# Reading a nanobody interface on Imm1

Let's begin with a cysteine. It lies on a strand of our target, the immunity protein Imm1 from Actinopolymorpha, and our starting nanobody rests a phenylalanine and a leucine against it.

Here is the target: MADEPERPPDRFVLAYGDGPEMAEVSNVEELDALLDRITGEARADQCPCGVHIRTEAEWDGPRMSLGIGRDFSYLTFMTWHVDGDLDPGKPTEWWCGNDRGEIPAHRGIPVQTAREAAREFVRTGDLPTNVAWADNEASP

And here is the starting nanobody: QVQLVESGGGLVQVGGSLRLSCVVSGSRFDNYEIGWYRQAPGKRREMVADILSPFLRMYAGSVKGRFTISRDNAKKTSYLQMNNVKPEDTGVYYCRLLLRKAYWGQGTQVTVSS

Here is the predicted structure of the unmutated complex.
Amino acid sequence: MADEPERPPDRFVLAYGDGPEMAEVSNVEELDALLDRITGEARADQCPCGVHIRTEAEWDGPRMSLGIGRDFSYLTFMTWHVDGDLDPGKPTEWWCGNDRGEIPAHRGIPVQTAREAAREFVRTGDLPTNVAWADNEASP
Amino acid sequence: QVQLVESGGGLVQVGGSLRLSCVVSGSRFDNYEIGWYRQAPGKRREMVADILSPFLRMYAGSVKGRFTISRDNAKKTSYLQMNNVKPEDTGVYYCRLLLRKAYWGQGTQVTVSS
């Protein structure tokens, strides 16, 4: 069978909220618990939040972002995004603490879909496969 | 090809302000990380401010509250507003764009004088 040693679980760093806040997770259970807490905070504060996730070991490597706190999400992975139609057809605003930004129109996707992508990223460290990724081209 | 052009560096007095700009060309991506790093003589290049997503901004502790990073996606430009500058802010400031790999500008000198 495979003779490669079992690799230790990667640690993933989530950045969100003011500062930003930085939290580590090593598995899907920790990820889901943290995202549930962030969701509750974002809804209570009426402040939909962007959550940025990357591996601790490889800051310039694979990384993703998703929206938390609205009835829909958005999803990016490195230079890729996912097109969708759950947003109001115009750019939507998302926050990290007092910092605000916009996600382009036509990027709204189901929250469940974005969270499953995040779970897959934490399991594999790689591009999630549950969505169709769009890219403006890798340059160069 | 991807190119980064910094501008706005120069001489500034302690307590003063300066605004740096970085224009990106040769890329059509809107999912990019862009930031500012600096290097003083004899020291390592260090992060000053970085935009990790459209709304997620990070700052070195030494500049938080004094510097503000922003970007204009339509112009593919990042700005670093430097307020209340200190002598330790002196150095060469580099723009960094992170796509699948990092791209760097050539740098712009900032010199803080008393």
């Amino acid at each position: 069978m495979a003779d490669e040693p079992e690799r230790p679980p990667d640690r993933f760093v989530l950045a969100y909220g003011d500062g930003p806040e930085m939290a580590e997770v090593s598995n899907v259970e920790e990820l889901d618990a943290l995202l549930d807490r962030i969701t509750g905070e974002a809804r209570a504060d009426q402040c939909p939040c962007g959550v940025h996730i990357r591996t601790e070991a490889e800051w310039d490597g694979p990384r993703m972002s998703l929206g938390i706190g609205r009835d829909f999400s958005y999803l990016t992975f490195m230079t890729w995004h996912v097109d969708g139609d759950l947003d109001p057809g115009k750019p939507t605003e998302w926050w990290c603490g007092n910092d605000r930004g916009e996600i382009p129109a036509h990027r709204g996707i189901p929250v469940q879909t974005a969270r499953e992508a995040a779970r897959e990223f934490v399991r594999t460290g790689d591009l999630p496969t549950n969505v169709a990724w769009a890219d403006n081209e890798a340059s160069p | 090809q991807v190119q980064l052009v910094e501008s706005g560096g120069g001489l500034v007095q302690v307590g003063g302000s300066l605004r740096l700009s970085c224009v990106v060309s040769g890329s059509r991506f809107d999912n990019y990380e862009i930031g500012w790093y600096r290097q003083a003589p004899g020291k390592r290049r260090e992060m000053v401010a970085d935009i990790l997503s459209p709304f997620l901004r990070m700052y070195a502790g030494s500049v938080k509250g004094r510097f503000t990073i922003s970007r204009d996606n339509a112009k593919k430009t990042s700005y670093l507003q430097m307020n209340n500058v200190k002598p330790e802010d002196t150095g060469v400031y580099y723009c960094r764009l992170l796509l699948r790999k990092a791209y760097w500008g050539q740098g712009t000198q900032v010199t803080v004088s008393s």

Every structure and binding verdict here is computed, and none has been checked by experiment. Numbering is sequential along each chain, without an antibody scheme. Each design is built from, and compared with, the best so far, which we call the parent sequence.

## The CDR2 tip and CDR1

Incorporating R28T and F55V is predicted to boost affinity. In CDR1, T28 trades a glancing contact with target N136 for a hydrogen bond to E137. In CDR2, valine keeps target G50, W94 and G101 but gives up others, including our cysteine, C96. Either mutation could be responsible, and both enter the parent sequence.

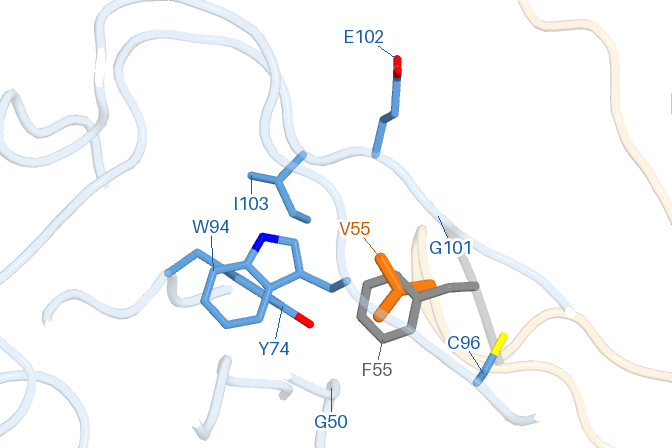
F55V beside target G50, W94 and G101, with the old side chain gray, the new one orange and the target blue. Throughout, dashed lines are the polar contacts of just the one model drawn; the discussion ignores those that don't recur across predictions.

Carrying D30W and S53Y, the binder is expected to bind much like the parent sequence. W30 lets go of target N136, while Y53 reaches target T76 and I103, where serine only brushed S65. Gain and loss may cancel, and we keep neither mutation.

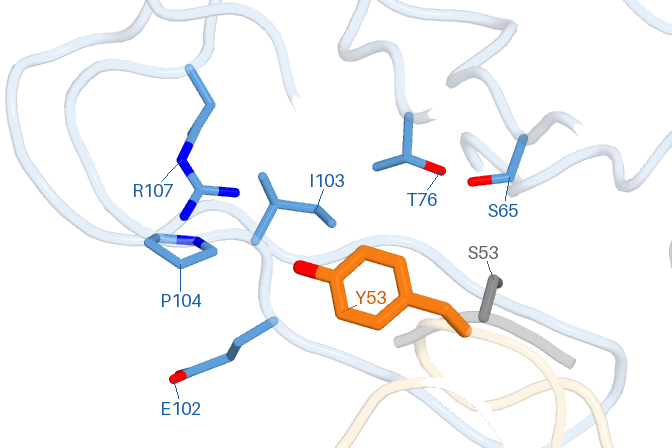
S53Y near target S65, T76 and I103.

The computed call for V55H with R57Y is a large loss. Before, V55 sits against target W94 and R57 against target D99. Afterward, the nanobody cannot be placed reliably, so we have no new contacts to explain the result.

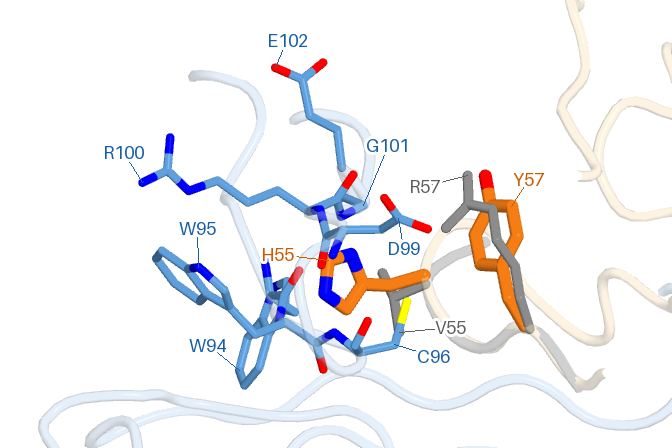
V55H and R57Y, overlaid on the parent's pose, near target W94, D99 and G101.

For the N31R and L56D variant, the modelled interface binds far worse. In the parent sequence, N31 hydrogen-bonds to target H81, and L56 nestles among target A15, P20, H52 and C96. Burying a charge there is plausibly costly, but the variant's pose is uncertain and N31R may contribute.

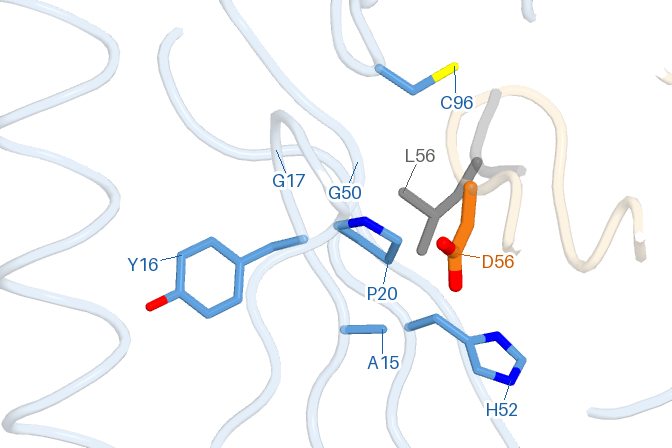
L56D, overlaid on the parent's pose, among target A15, H52 and C96.

The binder with L56F and R57K is predicted to fall far short of the parent sequence. K57 gains a salt bridge to target D99, but F56 exchanges target P20 and H52 for Y16, and binder L98 loses its backbone hydrogen bond to target R63. Perhaps the ring is too bulky for leucine's niche.

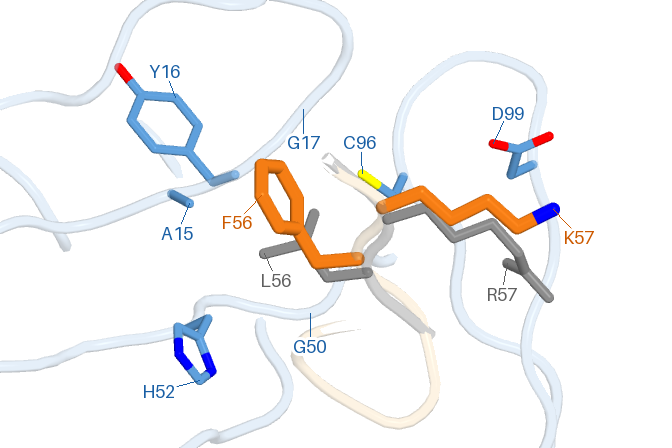
L56F and R57K near target A15, Y16, C96 and D99.

## CDR3 and the flanks of CDR2

Incorporating R96T and L98H in CDR3 is predicted to reduce affinity. Threonine forfeits the salt bridge to target D60. H98 touches target W59 and D60 but leaves R63, which loses its hydrogen bonds to the binder's backbone. Together, these changes may loosen the loop.

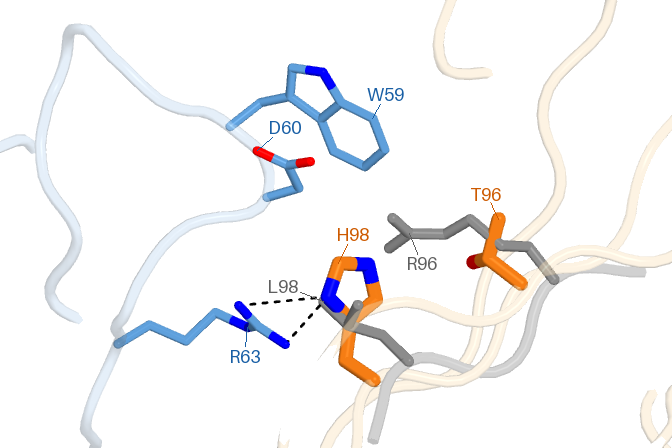
R96T and L98H facing target W59, D60 and R63.

Carrying M58E and A102P, the binder is expected to bind worse than the parent sequence. In CDR2, E58 keeps target P20 but loses M22. In CDR3, P102 settles against target D60, yet the backbone bonds from L98 and L99 to target R63 vanish. Either the new charge or a stiffer loop could be the cause.

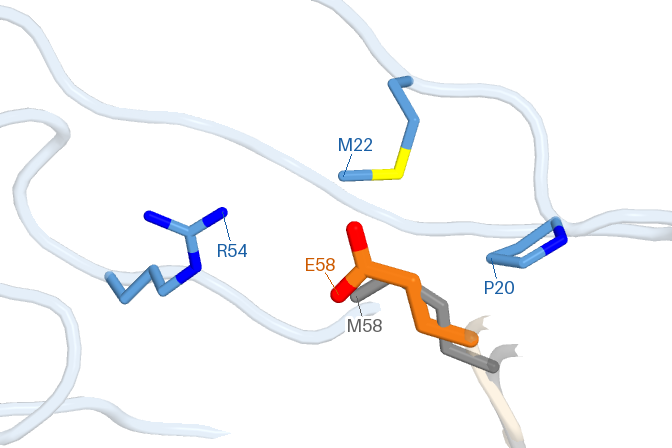
M58E beside target P20 and M22.

The computed call for S53D with L98I is a gain. Aspartate turns a faint touch on target S65 into a hydrogen bond, a natural pairing of carboxylate and hydroxyl. I98 stays against target R63, though CDR3 loses its backbone bonds there and its salt bridge to D60. New CDR1 contacts with target T79 and D135 may help compensate. Both mutations go forward.

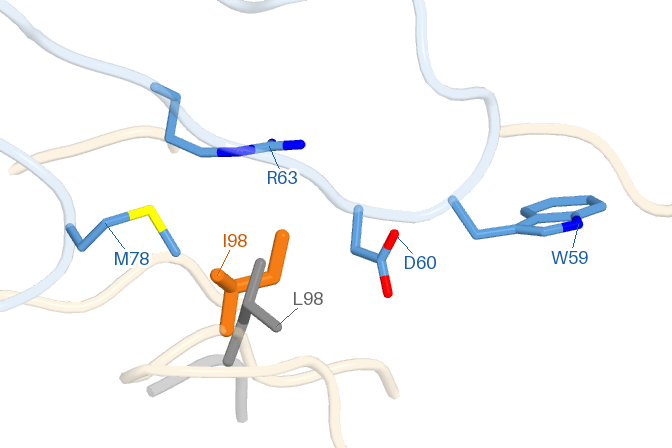
L98I near target D60, R63 and M78.

For the M58Q variant, the modelled interface binds better, and here we can credit a single mutation. Glutamine retains methionine's contacts with target A15 and M22, leaves G19 and P20, and hydrogen-bonds to the backbone of G17. Next door, binder Y59 gains a backbone-to-backbone bond with target D18. A neutral amide seems to suit this loop's available backbone, and Q58 joins the parent sequence.

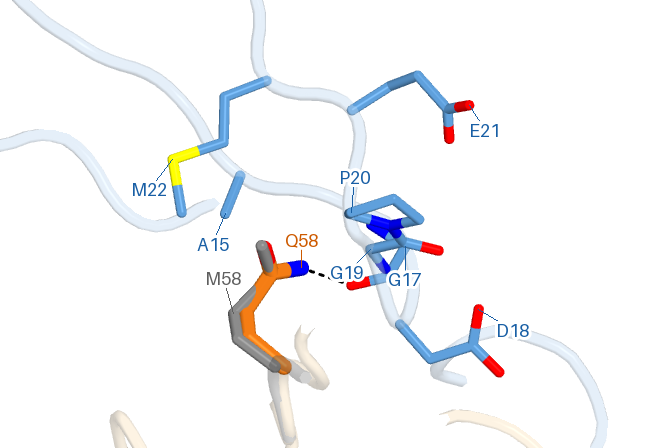
M58Q beside target A15, G17, D18 and M22.

The binder with L99F and R100D is predicted to underperform the parent sequence. Position 99 touches target T79 either way. Binder R100, however, hydrogen-bonds to T79, leans on W80 and forms salt bridges with D135 and E137. Aspartate keeps none of this, probably because it brings negative charge to an acidic patch.

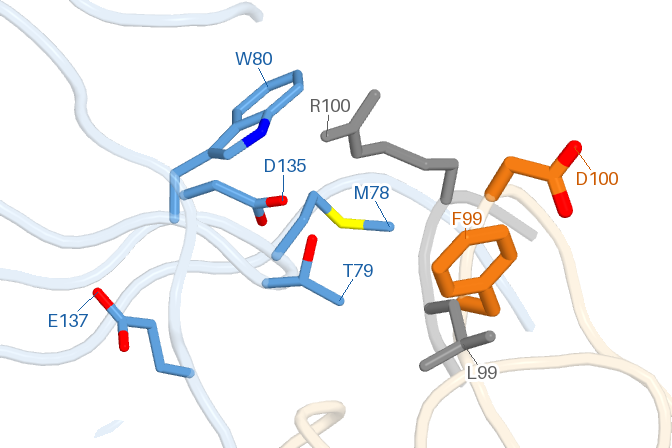
L99F and R100D near target T79, W80, D135 and E137.

Incorporating Y59R in CDR2 is predicted to reduce affinity sharply. The backbone bond to target D18 disappears, arginine merely grazes P20, and CDR1 loses contacts too. Arginine has the same backbone atoms as tyrosine, so we might infer that the ring helps hold this segment in position.

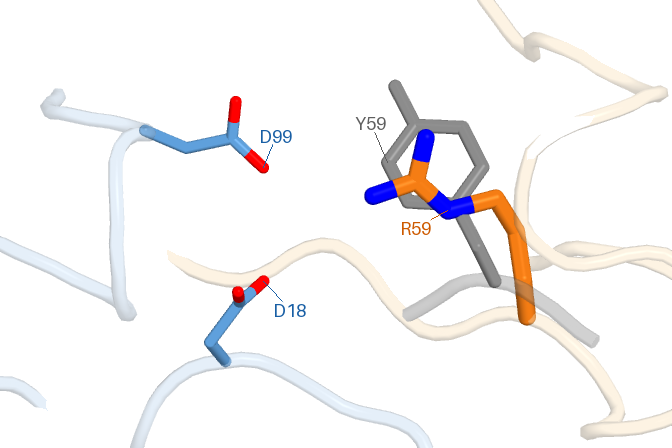
Y59R with target D18 and D99.

## The target's strands and the T79 loop

Carrying D53E and V55I, the binder is expected to bind far worse than the parent sequence. E53 loses the hydrogen bond to target S65. I55 leaves target Y74, W94 and I103, touching only G101 and the target's own R100. Each side chain grows by just one carbon, which suggests a tight fit at one or both positions.

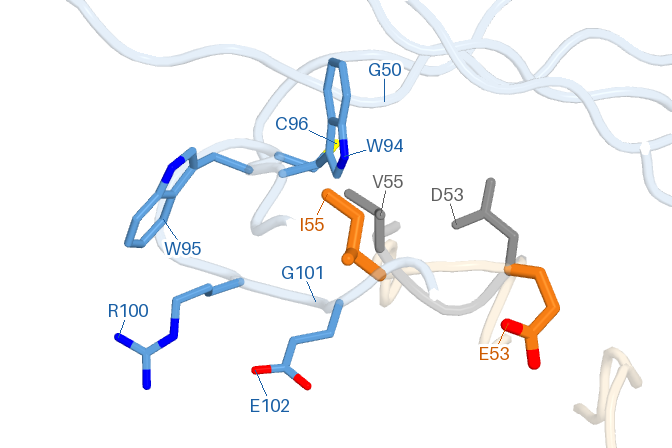
D53E and V55I, with target W94, R100 and G101.

The computed call for L56V with R100K is a loss. The shorter V56 keeps target G50 and H52 and adds A15, but misses Y16, V51 and C96. K100 still pairs with target D135, but lacks the E137 bridge and the T79 hydrogen bond. Preserving chemical class is apparently not enough.

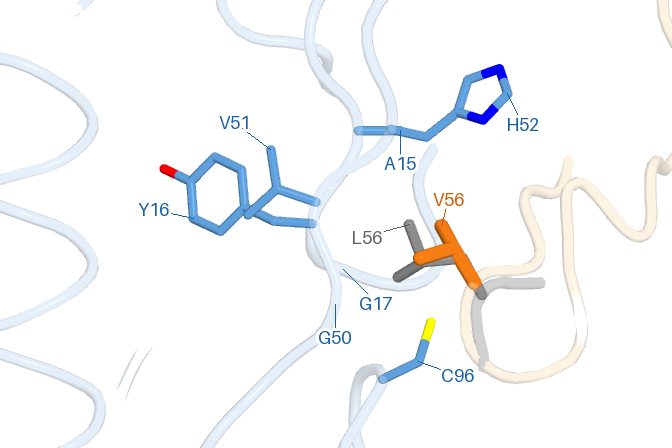
L56V among target A15, G50, H52 and C96.

For the L99F and R100G variant, the modelled interface binds worse. F99 adds target E137 to its T79 contact, but glycine has no side chain to replace arginine's network. Losing arginine would explain both this result and the aspartate one, although the two designs also share L99F.

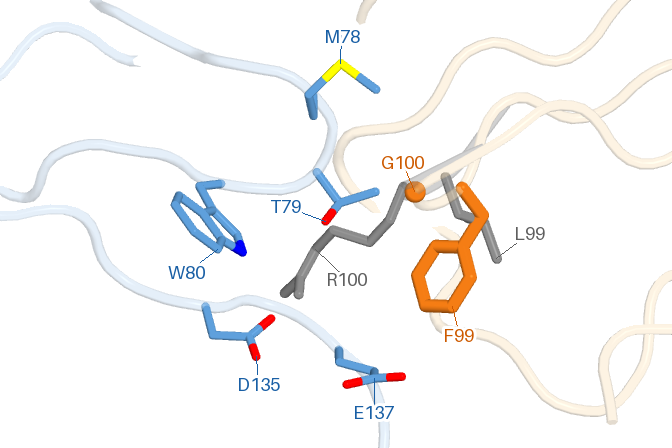
L99F and R100G near target M78, T79, D135 and E137.

The binder with V55F and I98L, both starting residues, is predicted to trail the parent sequence by a wide margin. L98 recovers its backbone bond to target R63. F55 gains target W95 and C96 but leaves Y74 and I103, while binder D30 releases target N136. The larger ring may shift the nanobody, though we cannot separate the two mutations.

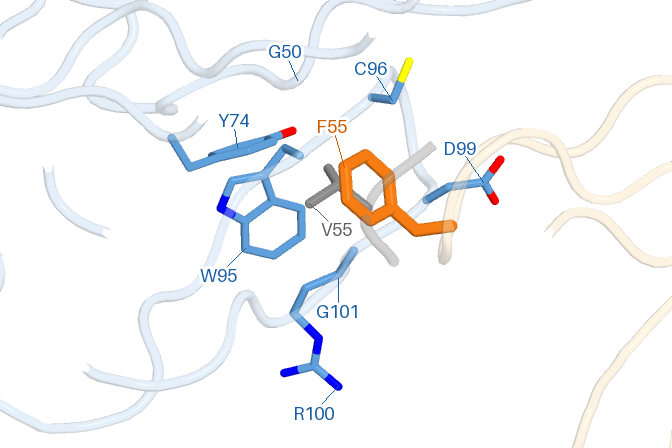
V55F near target Y74, W95, C96 and G101.

Incorporating L52F and R96Y is predicted to reduce affinity greatly. In CDR2, F52 keeps target H52 and adds A15. In CDR3, Y96 removes a positive charge near target R63 but loses the hydrogen bond to the backbone of target W59. CDR1 contacts also rearrange, so the added bulk may disturb the overall fit.

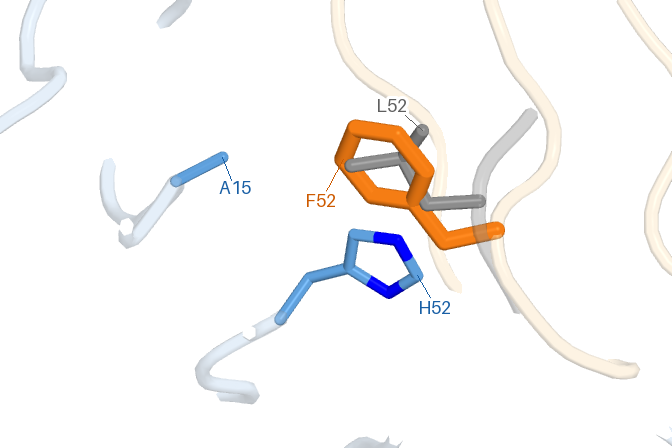
L52F beside target A15 and H52.

## The interface as a whole

Our best design carries R28T, S53D, F55V, M58Q and L98I. It is predicted to bind far better than the starting nanobody, and its interface is modelled with confidence.

Here is its sequence: QVQLVESGGGLVQVGGSLRLSCVVSGSTFDNYEIGWYRQAPGKRREMVADILDPVLRQYAGSVKGRFTISRDNAKKTSYLQMNNVKPEDTGVYYCRLILRKAYWGQGTQVTVSS

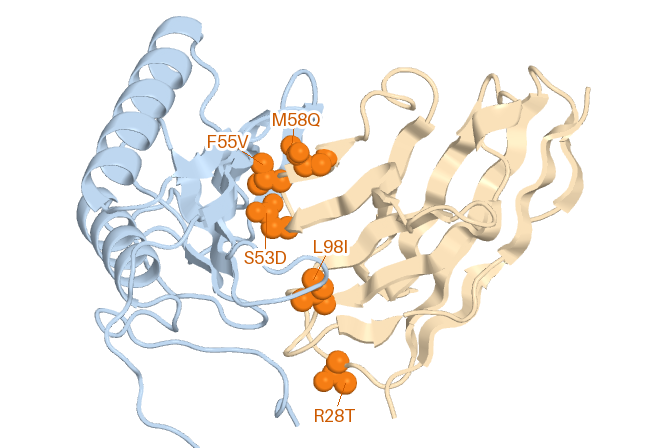
The final complex, with the target pale blue, the binder pale orange and side chains that differ from the start as orange spheres.

So what does this target want? In CDR2, the predictions favor closely sized aliphatic side chains: V55 against target Y74, W94 and I103, L56 against H52 and our cysteine, and L52 also on H52. Around them, they favor well-placed polar groups: a short D53 for target S65, a neutral Q58 for the G17 backbone, and Y59 pairing its backbone with D18.

In CDR3, they favor R100 at the acidic patch of target D135 and E137, with I98 on target R63 and R96 reaching the W59 backbone. CDR1 adds hydrogen bonds from T28 and D30 to target N136, and from N31 to T79 and H81.

The predictions disfavor side chains larger than valine at binder position 55, a longer acid at 53, and charge or altered size at 56. They also disfavor glutamate at 58, arginine at 59, and giving up the arginine at 96 or 100. Only M58Q and Y59R are tested alone, so treat the other preferences as inferences from paired mutations and modelled contacts.